Client: The target is a spore coat protein U domain-containing protein from Lysobacter.

Target sequence: MNRFALSSSSAALTLAIAVALGAAPQAAHANYKTSTGSACLAYGNSTTPDELLYLVNGIRPRYDTDEYILCNFVVDSENGWYNAANSATLSMYFKAGNIDAPVTCTATAGSAYMYGVLTYSAAQTIPATLSSTLTMSGMTSPGSYSWAPFNVNCKLPAKATLARMVLNELGPV

Starting nanobody, numbered sequentially: QVQLQESGGGLVQAGGSLRLSCAASGSSVSNFFITWYRQAPGKQREWVATMTPDGSIQYASSVEGRFTLSRDNAKNTVYLQMNSLKPEDTAVYYCNLNFPRDDYWGQGTQVTVSS

Structure prediction before any mutation:
């Protein structure tokens, strides 16, 4: 009777299902979240939206003046950014352009209405020959809670173009 | 409410030194990006040096090795030590503090380097 052979096929199918479940593709971690500078907002009392030039893949001062921007990020770490192995790195990429004055940025991790905030600061000049990267590494947030908010404010010197932002969350997402 | 007062400018011969000070009131200088700019007559404002709140410093290539930016948090004062001065360093020097919404400027102090 071929029913016993079908039982052997069922056992093989059971093993294939178990192997497939045991070898299932790892869940895609959203470790890297990428956005363009055009997602940032005008920030502060001295910058209005019409003083910024929103490009398909970037943002810059519209006029020959320094401007302030605020950039917000999607954060989805399961347990928050509570130590070096469960921290985050932000990289902000600027179009090449001989701009001596640096971009100055402050990142804020956490919420004043929860467990408080930690801040991180960086400055980056923009040379003519290579794209430049402003980086903030090893960032943690207070309270070690899931999905603590994260934002960055920057002063863009005249002619600076923020092209791309990459948030890399190192821990479980 | 943040106020800045620059001082220490003056006339100096080439090769000489000056130390500029920027005294702040209304908030701690350690909360700010600290920047010196300079502007010579008829020229655009030029960036000189920037310190981050955590103390990292960058200098313009024209002054690197000759100028030193520092701060004294207890005196709430920023310093620019300028050594090996050249006639092209002649300008009005401005102290700037920025964070988080806007920035604050001093009135400027004149530096004149004679040949």
């Amino acid at each position: 009777m071929n029913r016993f052979a079908l039982s052997s096929s069922s056992a093989a199918l059971t093993l294939a299902i178990a192997v497939a479940l045991g070898a299932a593709p790892q869940a895609a971690h959203a470790n890297y979240k990428t956005s363009t500078g055009s997602a940032c907002l005008a920030y502060g009392n001295s910058t209005t939206p019409d003083e910024l030039l929103y490009l398909v893949n970037g943002i810059r001062p519209r006029y020959d003046t320094d401007e302030y921007i605020l950039c917000n990020f999607v954060v989805d770490s399961e347990n928050g950014w509570y130590n070096a192995a469960n921290s985050a790195t932000l990289s902000m990429y600027f179009k090449a352009g001989n701009i001596d004055a640096p971009v100055t940025c402050t990142a804020t991790a956490g919420s004043a209405y929860m467990y408080g905030v930690l801040t991180y600061s960086a400055a980056q000049t923009i040379p003519a020959t290579l794209s430049s990267t402003l980086t903030m590494s090893g960032m943690t947030s207070p309270g070690s809670y899931s999905w603590a908010p994260f934002n960055v404010n920057c002063k863009l010197p005249a002619k600076a173009t923020l092209a791309r932002m990459v948030l890399n969350e190192l821990g479980p997402v | 409410q943040v106020q800045l007062q620059e001082s220490g400018g003056g006339l100096v011969q080439a090769g000489g030194s000056l130390r500029l000070s920027c005294a702040a009131s209304g908030s701690s200088v350690s909360n700010f990006f600290i920047t010196w700019y300079r502007q010579a007559p008829g020229k655009q404002r030029e960036w000189v040096a920037t310190m981050t709140p955590d103390g990292s410093i960058q200098y313009a290539s024209s002054v690197e090795g000759r100028f030193t930016l520092s701060r004294d948090n207890a005196k709430n004062t920023v310093y620019l030590q300028m050594n090996s001065l050249k006639p092209e360093d002649t300008a009005v020097y401005y102290c700037n503090l920025n964070f988080p919404r806007d920035d604050y400027w001093g009135q400027g102090t004149q530096v004149t380097v004679s040949s």

Consultant: All structures and binding effects discussed here are computed, not measured.

Client: What does F33→N + T52→P do in the nanobody?

Consultant: F33, in CDR1, rests against target strand residues T104, C105, S121 and A122, while T52, in CDR2, grazes A122 and A123. The modelled interface deteriorates sharply, leaving no reliable binding position. Asparagine may cover the strands poorly, or proline may distort CDR2.

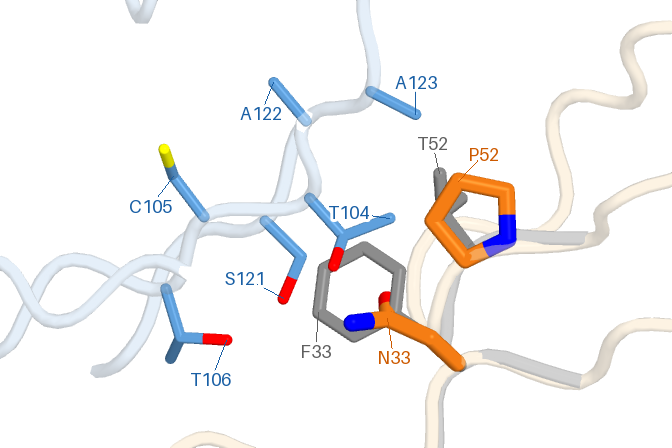
F33→N + T52→P overlaid on the reference pose near target T104 and A122, with old side chains gray, new ones orange and target residues blue. Each close-up shows one of several predicted models, with close polar atoms joined by dashes; the discussion ignores those that don't recur across predictions.

Client: And N96→H + F99→I, in CDR3?

Consultant: N96 brushes the target's K155, and F99 lies against its T106. The mutant scores far below the reference, still the starting design, and its placement is uncertain. Losing the flat ring or crowding K155 could be responsible.

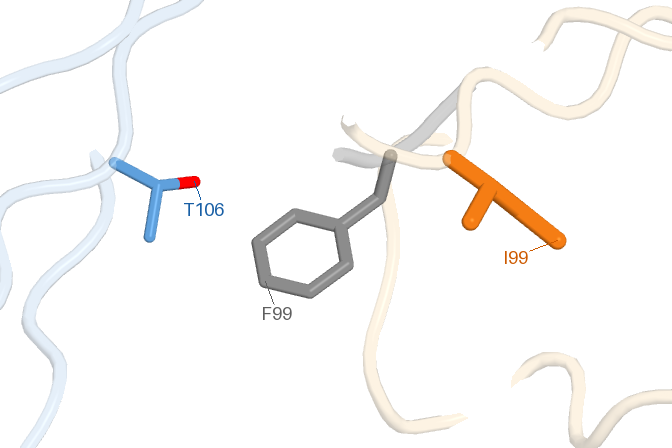
F99→I beside target T106, overlaid on the reference pose.

Client: What about T52→H + R101→Q?

Consultant: Binder T52 skims A122 and A123, and R101, in CDR3, lightly touches target Y43, G44, S46 and Y68. Predicted affinity decreases steeply, with no dependable pose. Such faint contacts do not explain the loss.

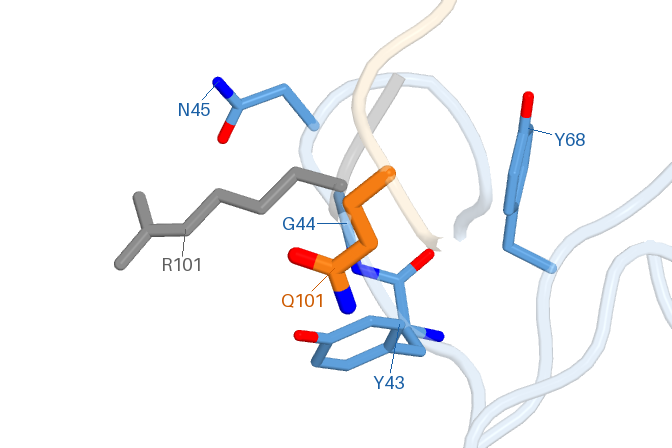
R101→Q near target Y43, G44 and Y68, overlaid on the reference pose.

Client: How does F33→W + Q58→M fare?

Consultant: F33 covers the target patch around T104 and A122, and Q58, in CDR2, hydrogen-bonds to the backbone of target A123. The pair is predicted to be very harmful, and no clear complex emerges. Tryptophan may be too large, and methionine gives up that hydrogen bond.

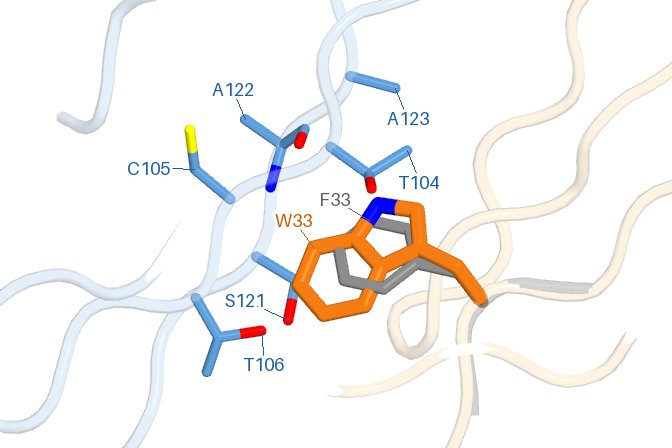
F33→W near target T104, C105 and A122, overlaid on the reference pose.

Client: What happens with P100→T + D103→N?

Consultant: In CDR3, P100 grazes target Y43, Y68 and N153, while D103 hydrogen-bonds to Y68 and forms a salt bridge with K155. The change is predicted to destabilize the complex severely, leaving its geometry unsettled. Removing the charge opposite K155 is a plausible cause, though threonine could also loosen the loop.

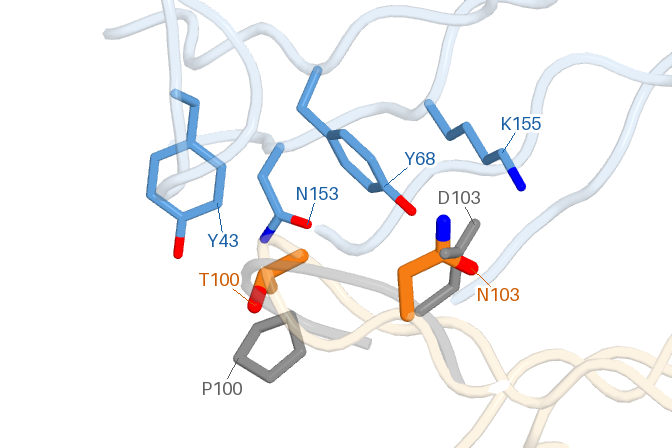
P100→T + D103→N near target Y43, Y68 and K155, overlaid on the reference pose.

Client: And F33→W + T52→R?

Consultant: Both binder residues meet target A122, F33 closely and T52 only lightly. This mutant scores far below the reference and lacks a trustworthy pose. Two bulkier side chains may not fit against these strands.

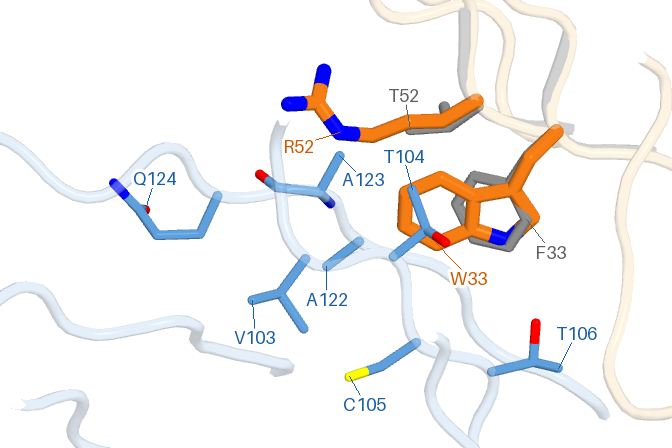
F33→W + T52→R near target T104, A122 and A123, overlaid on the reference pose.

Client: What does N98→Q + P100→Y give?

Consultant: Both CDR3 residues make only glancing contact, N98 with target Y68, T104 and K155, and P100 with Y43, Y68 and N153. The modelled interface improves, and this mutant becomes the reference. Q98 hydrogen-bonds to T104 and leans on K155. Y100 sits against Y43, T106 and N153 and hydrogen-bonds to T108. The longer side chains probably close gaps, though their contributions cannot be separated.

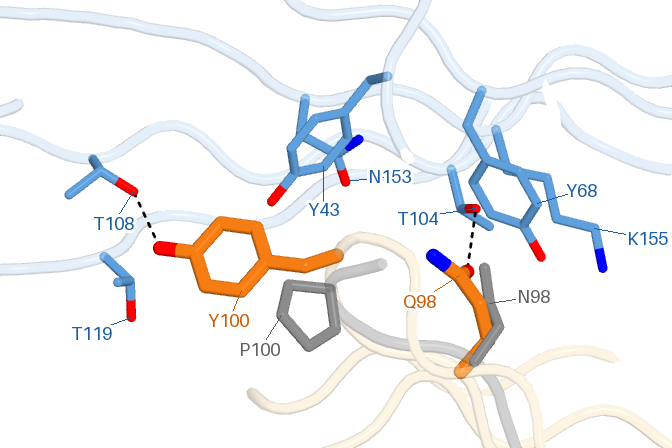
N98→Q + P100→Y among target Y43, T104, T108, N153 and K155.

Client: From there, what about Y100→V + R101→S?

Consultant: Binder Y100 has the contacts just described, and R101 now rests on target loop residues Y43 and G44. Predicted affinity decreases greatly, and the nanobody finds no definite position. Shortening both neighbours may leave CDR3 with too little reach.

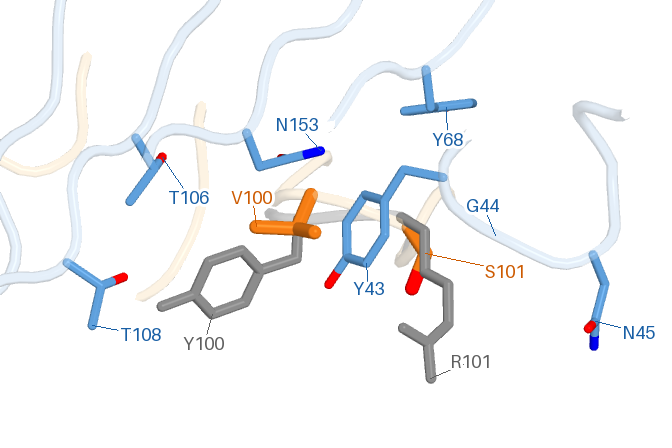
Y100→V + R101→S near target Y43, G44 and N153, overlaid on the reference pose.

Client: And F33→Q + Y100→L?

Consultant: These replace the binder's rings against target T104 and A122, and against Y43, T106 and N153, respectively. The modelled interface deteriorates badly, with no credible pose. Flexible, polar glutamine may be a poor stand-in for phenylalanine, and leucine cannot hydrogen-bond to T108.

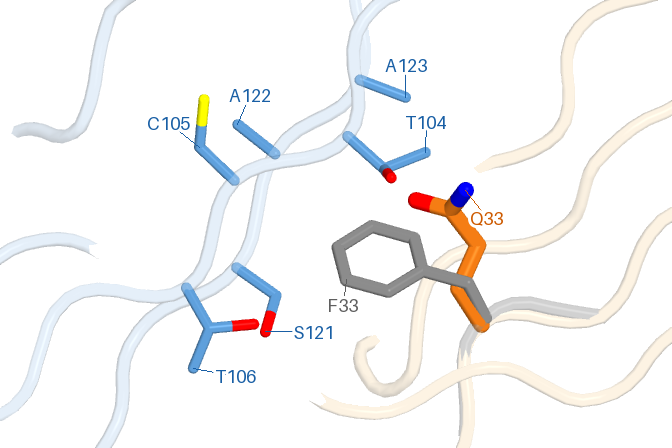
F33→Q near target T104, S121 and A122, overlaid on the reference pose.

Client: How about F33→L + Q98→T?

Consultant: Both binder residues contact target T104, F33 by packing and Q98 through a hydrogen bond, with Q98 also meeting K155. The pair is predicted to be strongly harmful, and the binding mode becomes uncertain. Leucine is hydrophobic but not flat, and threonine is probably too short to replace glutamine.

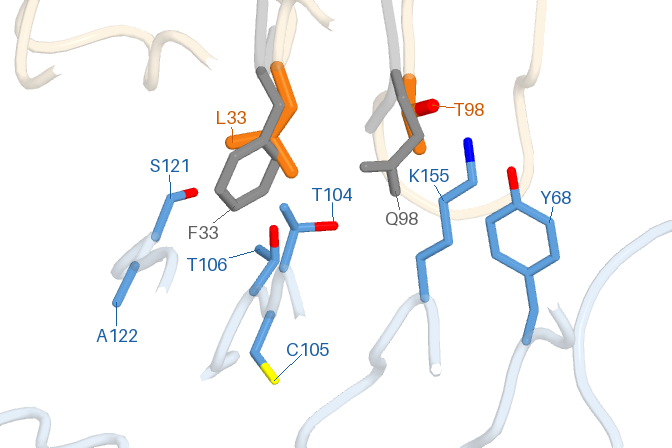
F33→L + Q98→T near target T104, A122 and K155.

Client: What comes of F33→Y + R101→L?

Consultant: F33 lies on the target's strands around C105, and R101 on its loop at Y43 and G44. The mutant scores well below the reference, without a convincing pose. There may be no room for tyrosine's hydroxyl, or the loop may need arginine's length and polarity.

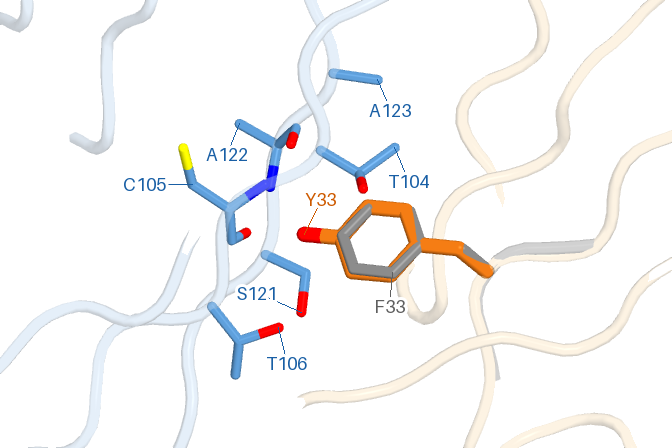
F33→Y near target C105, S121 and A122, overlaid on the reference pose.

Client: And Y100→L + D103→E?

Consultant: Y100 contacts target Y43, T106, T108 and N153, while binder D103 engages Y68 and K155. The pair is predicted to be harmless, scoring about level, and the reference stays. L100 keeps T106 and N153 but loses Y43 and T108. E103 retains the hydrogen bond and salt bridge, while framework R45 loses its salt bridge to target D66. Leucine's being tolerated here points toward F33→Q as the earlier problem, unless glutamate is compensating.

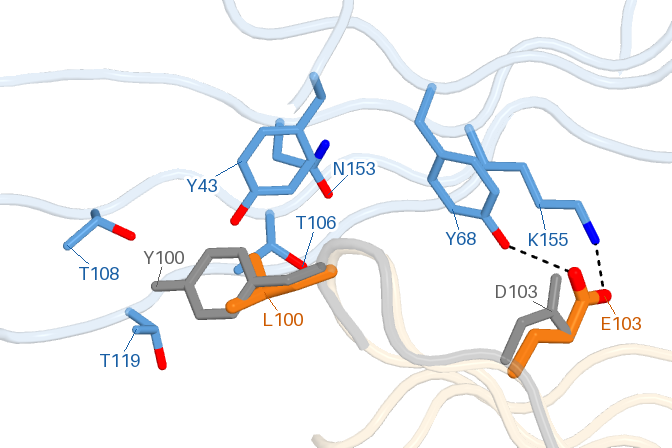
Y100→L + D103→E near target Y68, T106, N153 and K155.

Client: What does F33→M + D54→K do?

Consultant: F33 covers its usual strand patch, whereas D54, in CDR2, has no lasting target contact. The substitutions are predicted to destabilize the complex greatly, and no pose is reliable. Losing the ring seems the likelier cause, although the charge reversal could act indirectly.

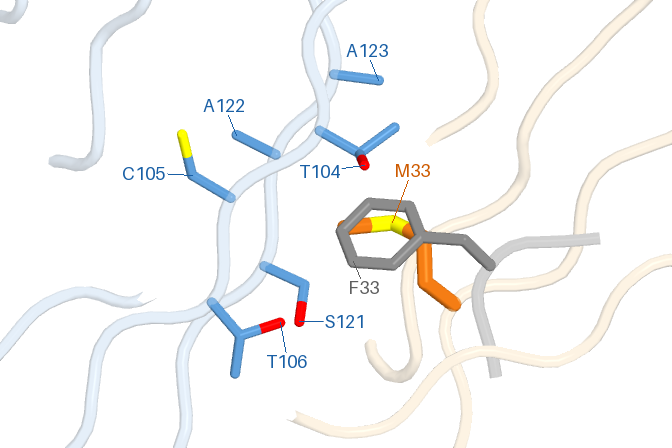
F33→M near target T104, C105 and A122.

Client: And Q58→I + D103→E?

Consultant: Q58 hydrogen-bonds to the target's A123 backbone, and D103 pairs with Y68 and K155. Predicted affinity increases substantially, making this the reference. I58 nestles against A123 and Q124, and E103 keeps both polar interactions. Binder T52 settles onto A123 and framework S61 hydrogen-bonds to target D100, while the R45 salt bridge disappears. Hydrophobic packing at position 58 may outweigh the lost hydrogen bond, but neither substitution appears alone.

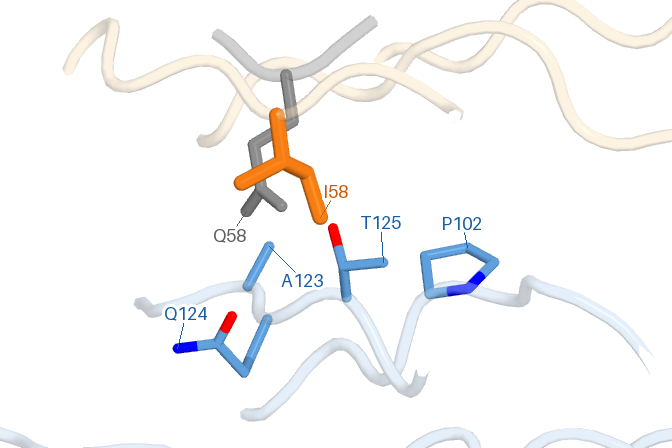
Q58→I beside target P102, A123 and Q124.

Client: What about T52→A + Y100→N?

Consultant: In this reference, T52 presses on target A122 and A123, and Y100 lies against T106 and N153 while hydrogen-bonding to T108. The pair is predicted to be helpful, and both substitutions carry forward. A52 only brushes A123, while N100 both contacts N153 and hydrogen-bonds to it. That amide pairing may suit the site, or alanine may ease crowding.

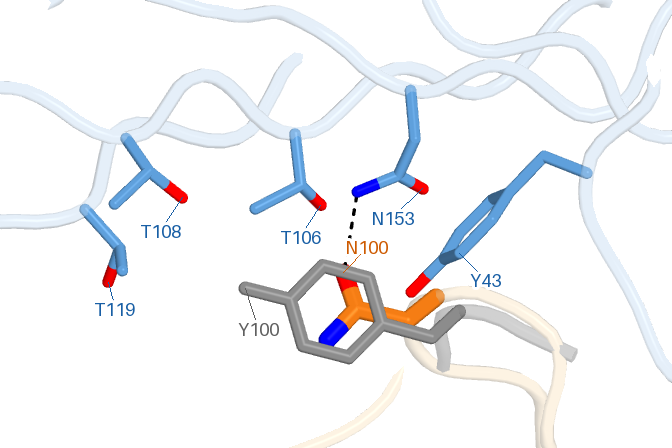
Y100→N near target T106, T108 and N153.

Client: And Y59→N + E103→W?

Consultant: Y59, in CDR2, grazes target T125, and E103 hydrogen-bonds to Y68 and forms the K155 salt bridge. The modelled interface deteriorates markedly, so the reference stands. N59 still skims T125, and W103 rests on Y68 without either polar interaction. Their loss is the likely cost, though Y59→N may contribute.

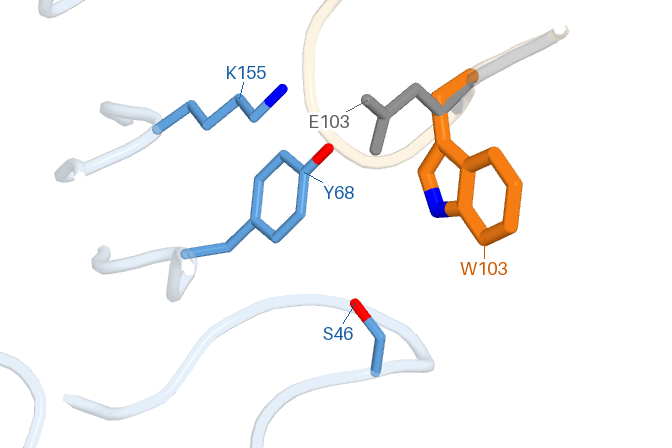
E103→W near target S46, Y68 and K155.

Client: Which design comes out best overall?

Consultant: The one carrying T52→A + Q58→I + N98→Q + P100→N + D103→E. It scores far above the start, with a confidently predicted interface.

Final sequence: QVQLQESGGGLVQAGGSLRLSCAASGSSVSNFFITWYRQAPGKQREWVATMAPDGSIIYASSVEGRFTLSRDNAKNTVYLQMNSLKPEDTAVYYCNLQFNRDEYWGQGTQVTVSS

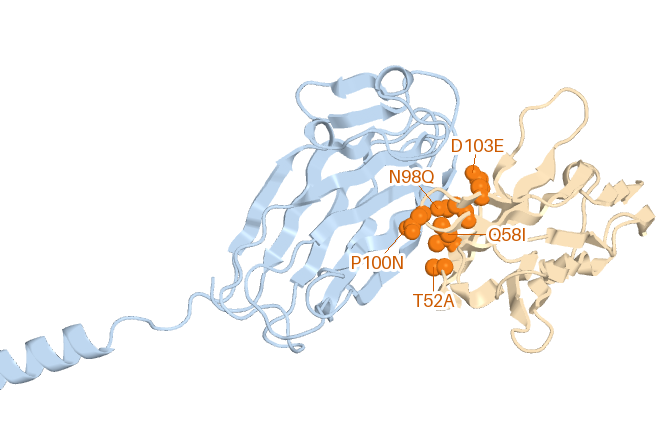
The final complex, with the target pale blue, the nanobody pale orange and the side chains that differ from the start as orange spheres.

Client: So what does this target want from a binder?

Consultant: The predictions favor hydrophobic cover over its strands. That means binder F33 on T104, C105 and S121 to A123; W47 on D100 to P102 and T125; P53 on S121; I58 on P102, A123 and Q124; and F99 on T106. Position 52 does well with a small side chain.

Around that cover, they favor polar partners of suitable length: binder Q98 for T104, N100 for N153, S61 for D100, and an acid at 103 for Y68 and K155, with R101 lying along Y43, G44 and Y68. Position 100 is fairly adaptable, and the R45 salt bridge appears dispensable.

They disfavor replacing F33 or R101, putting proline or a bulky residue at 52, and removing the charge at 103. Because substitutions always come in pairs, each of these warnings remains an inference.